# Substitutions in a minibinder against a DUF1931 family protein

The starting design was a 71-residue minibinder directed at a DUF1931 family protein from Pseudomonadota.

Target sequence, possibly one domain of the protein: MRLESTQLSTRMNLALERKSAAAEGVAESSEADKQAFRDSLRVSLSEQGKARSAAAQKNRDIDESSLPDVVKDLLKRIRELKAQIEAKRNELKEVMQDQSLDPEAKRIKIETLQGELASLQGALSSANATLIKTLREQDLSDQQMQEVASLVMK

Starting binder: SSRILSILTALIEIDNSFERNLVKVLIAADDDDEDADDEYRRLTSQYKRRMAALAILLAAIIDDDDDDDDD

A model of the two together, with the target as the first chain:
Amino acid sequence: MRLESTQLSTRMNLALERKSAAAEGVAESSEADKQAFRDSLRVSLSEQGKARSAAAQKNRDIDESSLPDVVKDLLKRIRELKAQIEAKRNELKEVMQDQSLDPEAKRIKIETLQGELASLQGALSSANATLIKTLREQDLSDQQMQEVASLVMK
Amino acid sequence: SSRILSILTALIEIDNSFERNLVKVLIAADDDDEDADDEYRRLTSQYKRRMAALAILLAAIIDDDDDDDDD
């Protein structure tokens, strides 16, 4: 029984399920959140062509919003950075758990992934700061602020 | 509006802290470090709770501010 592998898979699945259950608790205003979750699962079933289609589907809600283009672009960039960070973090986890790597190869992979994660986290932090500054400058309506909040949570 | 900005700022801070702390825990973990696995699980559970609470709070504020009561 490999606790680390099973627990990580189980935690990822449970997190997604609990997020769905929490979204269902606010279902009167979170119907789009359930759909975005299901769309993410469908992306996993399809390879490169569907991955690009799923990325376009994720951003279709942003494109359909009434937000200024500068805000739309920031939201898309933040989503992409979060996805890249999650993918790199999962890759790091796999390397940490790979007992078949020699110790030096493992250390080099970890250092490489660590540097990439630091760069992505810096970019995300900068994009998030720019978003907050832009939102203050744009003086958006309450409805537009509602759209930002909904889109950030996806 | 200003309430929504405050919640967005809190979300961003929680995301940034979580991402950095998760990476720190993974990097500090040698081989089968049970303390690191426990800390990873603890951070992930804490993050999920905070994000769910903020999602619920944000949804409630959206319903109050933007459930077509702009009249």

All structures and binding effects here were computed rather than measured, and may be mistaken.

The binder's first helix made most of the contacts. Its I4, L5, L8, L11 and I12 covered a largely hydrophobic target surface including I132, L135, M145, A149 and M153. Binder D15 and E19 formed salt bridges with target K82 and R89, while L22, V23, L26 and I27 lay along target R89, L92, K93, Q114 and L117. From the second helix, L58 and I62 reached target A149 and Q146.

Each variant was compared with the working design, the best found up to that point.

## T44K + L58K

This pair gave a predicted loss and was dropped. The binder adopted a different pose, in which K44 met target F37 and position 58 lost its contact with target A149. A charged lysine may suit that small nonpolar patch poorly, though neither substitution was tested alone.

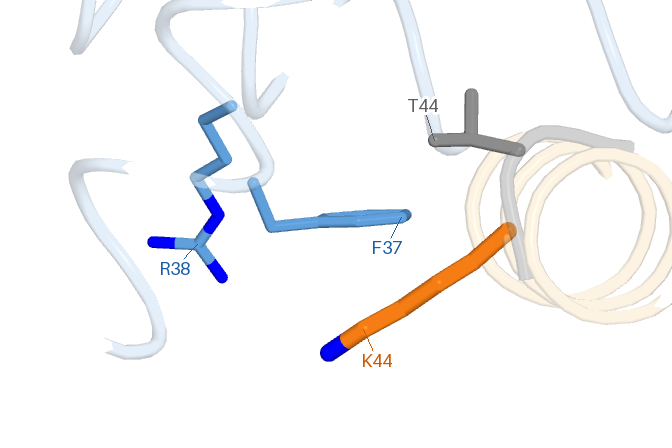
T44K near target F37 and R38, with the old binder laid onto the new pose, the old side chain gray, the new one orange and target residues blue. Throughout, dashed lines are the polar contacts of just the one model drawn; a bond that most other predictions lack is treated as absent in the text.

## T9W

The prediction was essentially unchanged, and T9W was not kept. Tryptophan rested against target I132, which threonine had only grazed. As the pose shifted, binder Y40 gained a hydrogen bond to target R89 and binder S1 lost one to target D142, so the changes may have cancelled.

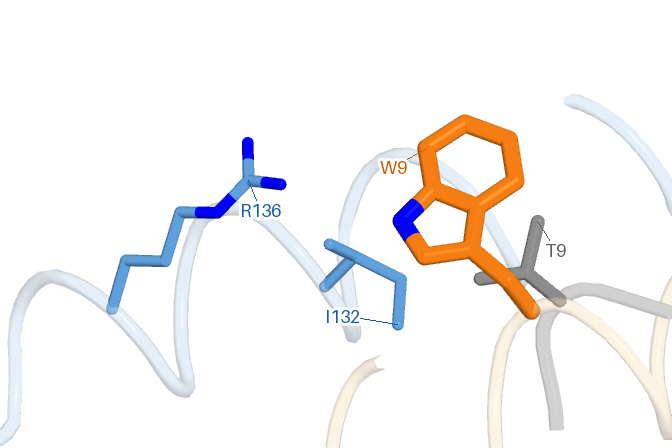
T9W with target I132 and R136.

## N16L

With N16L the modelled interaction got stronger, and this became the working design. Asparagine had only brushed target L124 and N128, whereas leucine settled against L124 and S125 in a shifted pose. A nonpolar side chain plausibly covered the target leucine better in this setting.

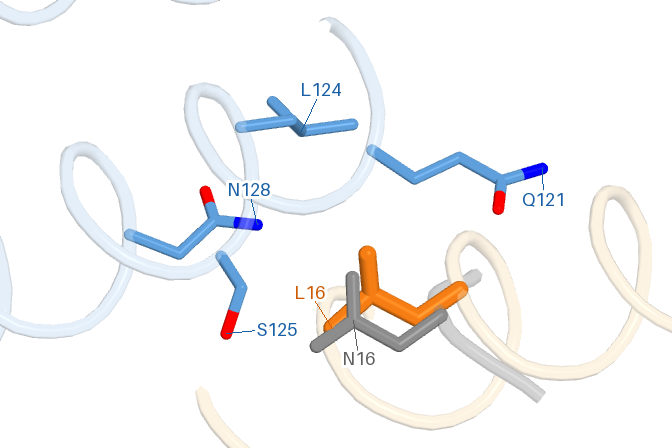
N16L with target Q121, L124, S125 and N128.

## L58F

L58F scored about level and was set aside. The ring kept the contact with target A149 and added Q146. The pose moved, bringing binder D65 against target D142 but separating binder L8 from target V152.

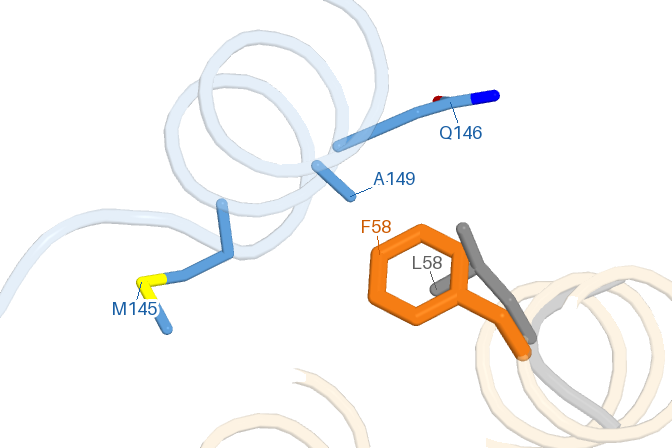
L58F with target M145, Q146 and A149, the old binder laid onto the new pose.

## L5M

Methionine came out ahead in the prediction and was carried forward. Like leucine, it touched target I132, L135 and M145, but it gave up R136. Its flexible chain may have fitted better, although the contacts alone did not explain the gain.

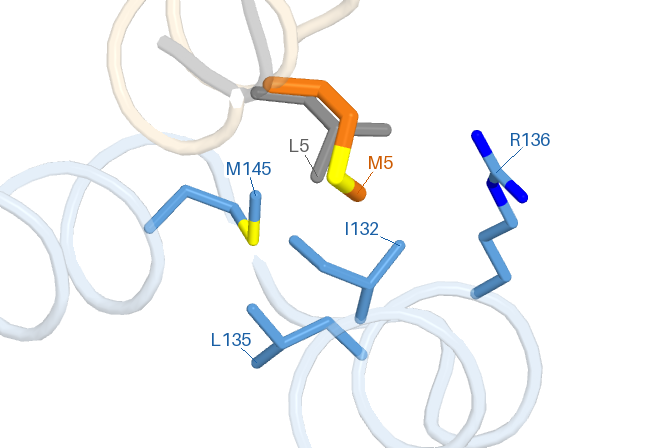
L5M with target I132, L135, R136 and M145.

## I4V + L8W

A large predicted loss ruled this variant out. V4 retained target M145 but lost Q146. W8 added target L131, I132 and L135 to leucine's partners, V148, A149 and V152, while the pose shifted and binder L58 left target A149. The bulky indole may have wedged the surfaces out of alignment despite touching more of the target.

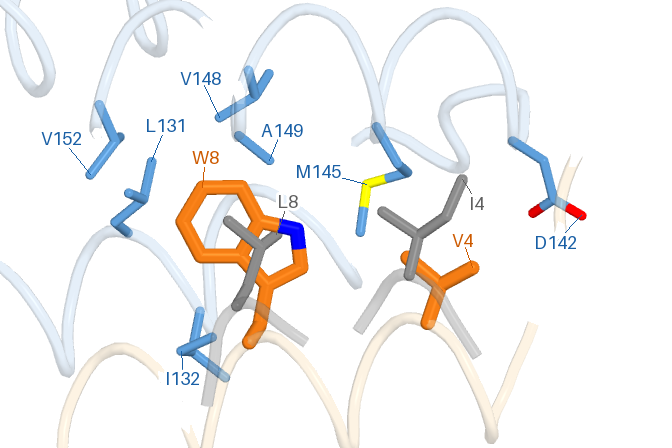
L8W and I4V with target L131, I132, D142, M145, V148, A149 and V152.

## V23T + A52N

This variant was superior by the score and replaced the working design. V23 had leaned on target L117; threonine, similar in size but bearing a hydroxyl, hydrogen-bonded to target R89 and Q121. Position 52 went from no lasting contact to a faint one with target M153. The pose also shifted, moving binder L8 and L11 from target V152 and M153 toward M145 and A149. The new hydrogen bonds were a plausible cause, but were not isolated.

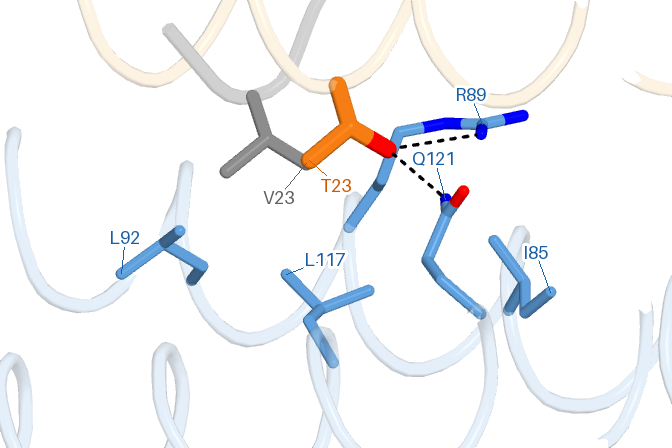
V23T with target I85, R89, L92, L117 and Q121.

## E13R

Reversing this charge made little predicted difference, so E13 stayed. Glutamate had skimmed target I132, and arginine sat near the like charge of target R136 without adding a favorable contact.

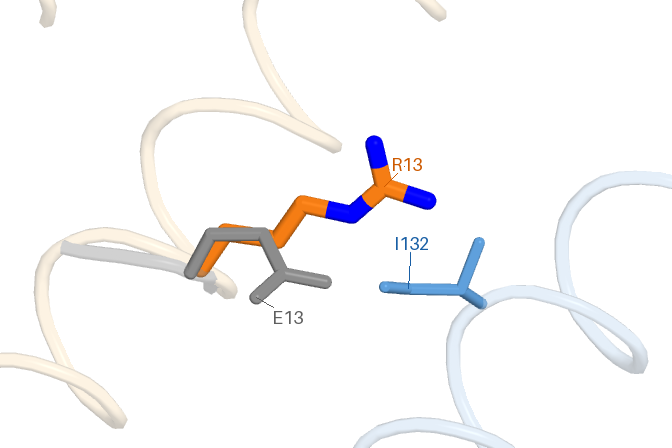
E13R with target I132.

## L16N + Y40F

The pair tied with the working design in the prediction and was not adopted. N16 gave up target L124 but hydrogen-bonded to S125 and N128, while binder R20 lost its bond to target S125. Position 40 lost a marginal contact with target R89. Asparagine had not made these bonds in the starting design, which may explain why leucine's earlier advantage did not reappear, though Y40F could also have contributed.

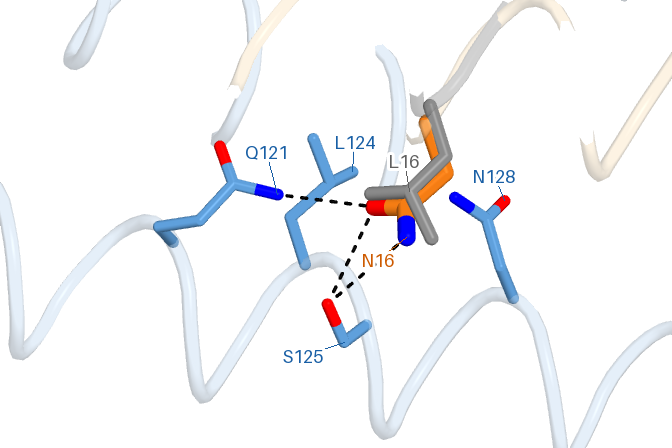
L16N with target Q121, L124, S125 and N128.

## T9V + D33I

Together these brought a predicted gain, and both were retained. V9 touched target I132, as threonine by then did. I33 traded aspartate's hydrogen bond to target Q97 for packing against K93, M96 and Q97. Binder S1, L16 and L58 also gained contacts with target D142, N128 and Q146, respectively. Covering methionine and the aliphatic part of lysine may have helped, but the credit could not be divided.

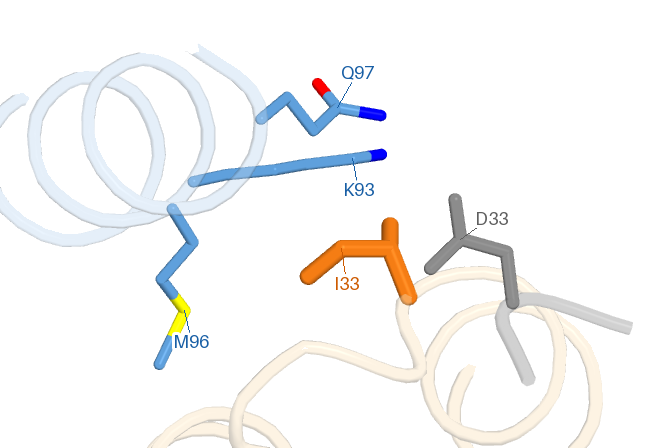
D33I with target K93, M96 and Q97.

## L11V + E19F + R20Y

The modelled interaction held roughly steady, and the working design stood. Position 11 moved from target A149 to V152 and M153. F19 lay against target K82, I85 and L124 without glutamate's salt bridge to R89, and Y20 rested on target Q121, which arginine had scarcely reached. In the shifted pose, binder T23 lost its hydrogen bonds. New packing may have compensated for the missing polar contacts.

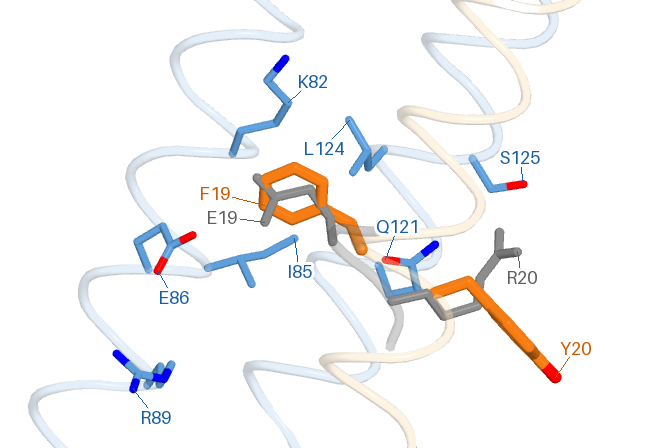
E19F and R20Y with target K82, I85, E86, R89, Q121, L124 and S125.

## E19V + L26F

This combination fell behind in the prediction and was discarded. V19 touched target I85 and L124 but lost K82 and R89. F26 kept target R89 and L92 and gained a backbone hydrogen bond to Q114, but lacked leucine's contacts with K93 and M96. The pose moved, and binder T23 lost its bond to target R89. Since the preceding variant had tolerated losing the salt bridge, valine's small size or the ring's fit at position 26 may have mattered more.

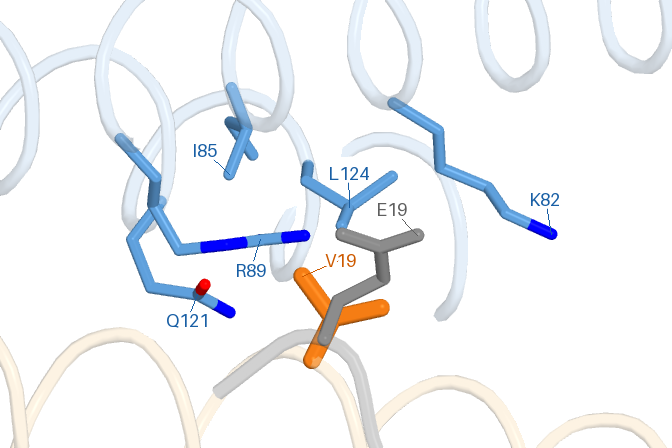
E19V with target K82, I85, R89, Q121 and L124.

## D15N

No clear predicted change followed, and D15 remained. Asparagine replaced the salt bridge to target K82 with a hydrogen bond and still touched target V152, while binder S1 lost its backbone bond to target D142. A neutral polar partner for the lysine seemed sufficient.

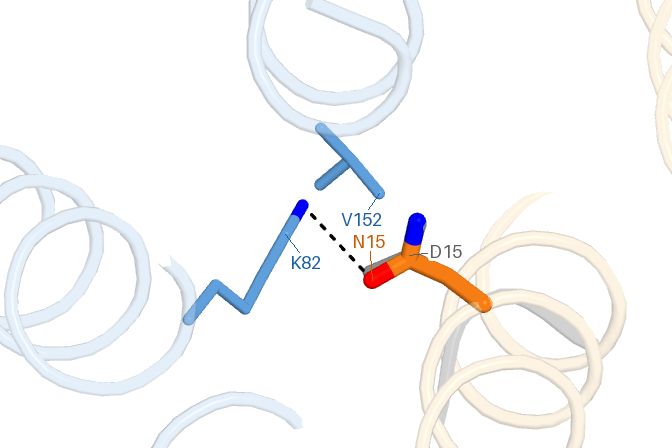
D15N with target K82 and V152.

## L11F + L26K

The modelled interaction became much weaker, and neither substitution was kept. Position 11 exchanged target A149 for M153. K26 lost all of leucine's contacts, with target R89, L92, K93 and M96, and the shifted pose broke binder T23's bond to target R89. Repulsion from R89 and K93, along with lost hydrophobic cover, was a likely cause, though F11 may have shared responsibility.

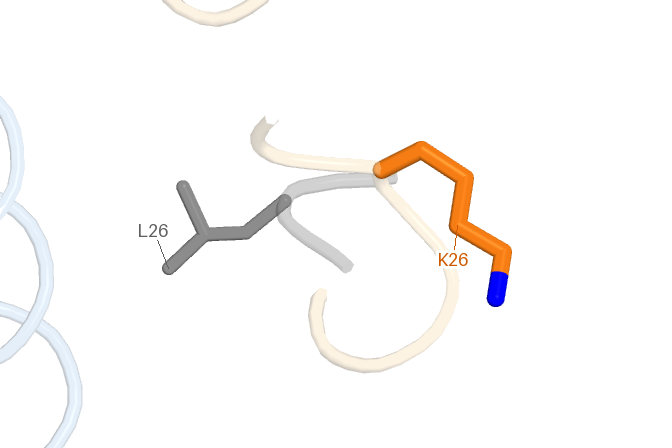
L26K, with the old binder laid onto the new pose and no target residue close enough to draw.

## I4V + A55F + L58I

These substitutions came out ahead in the prediction and entered the working design. V4 kept target D142 and M145, and I58 kept target Q146. Where alanine had reached only target M153, F55 spread across Q146, A149, S150 and M153. Binder L11 and I62 also gained target V152 and Q143. The ring was the likeliest contributor, though it was not tested alone. I4V's presence here also pointed toward L8W as the source of the earlier large loss.

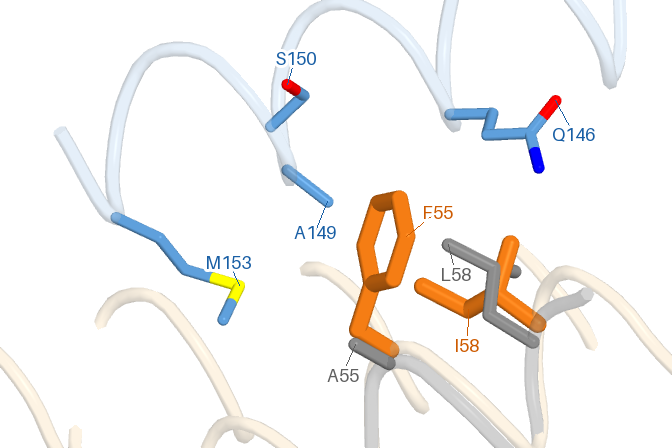
A55F and L58I with target Q146, A149, S150 and M153.

## R50K

R50K left the prediction about where it was and was not taken up. Neither basic side chain engaged the target consistently, although binder I62 lost its contact with target Q143.

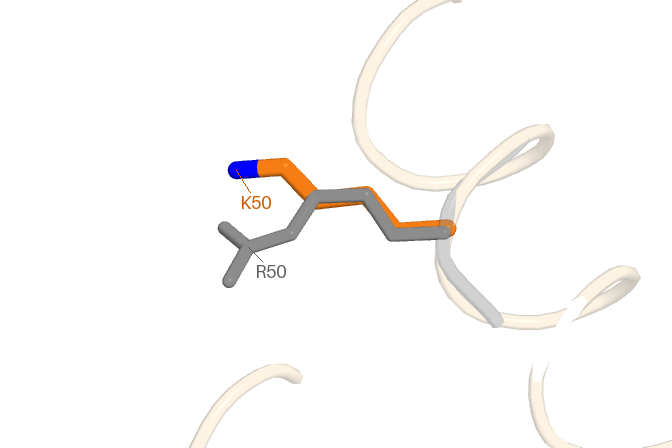
R50K, with no target residue close enough to draw.

## The final design

The best design combined I4V + L5M + T9V + N16L + V23T + D33I + A52N + A55F + L58I. It was far superior to the start by the score, and its interface was predicted with confidence.

Final binder: SSRVMSILVALIEIDLSFERNLTKVLIAADDDIEDADDEYRRLTSQYKRRMNALFILIAAIIDDDDDDDDD

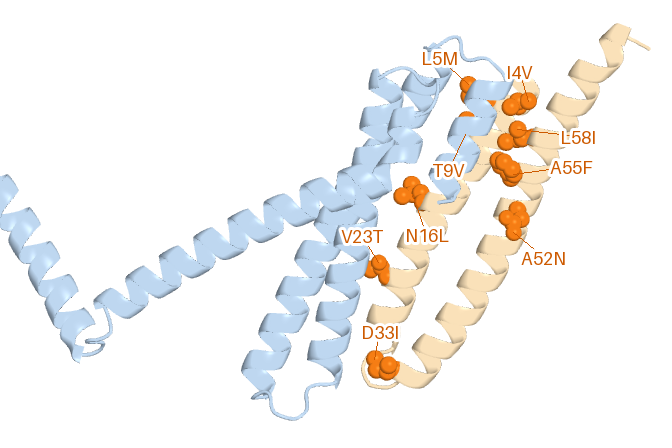
The final complex, with the target pale blue, the binder pale orange and side chains that differ from the start as orange spheres.

## What the target favored

The predictions favored moderately sized nonpolar side chains at binder positions 4, 5, 8, 9, 11 and 12, covering the target surface around I132, L135, M145, A149 and V152. On the second helix, the best design placed an aromatic ring at 55, over target A149 and M153, with aliphatic residues at 58 and 62 against target Q146.

The middle of the interface accepted mixed chemistry. Binder position 15 took aspartate or asparagine beside target K82, and 16 favored leucine beside target L124, though asparagine matched it in one combination. E19 and T23 supplied polar partners for target R89 and Q121, with a more hydrophobic arrangement scoring similarly. Farther along, binder L26 and I33 covered the target patch around L92, K93 and M96.

The predictions argued against tryptophan at binder position 8, lysine at 26 or 58, and E19V + L26F, with the caveat that each was seen only in a combined variant. Extra bulk helped no more than it hurt at 9 and 58, and more contacts did not by themselves mean stronger predicted binding.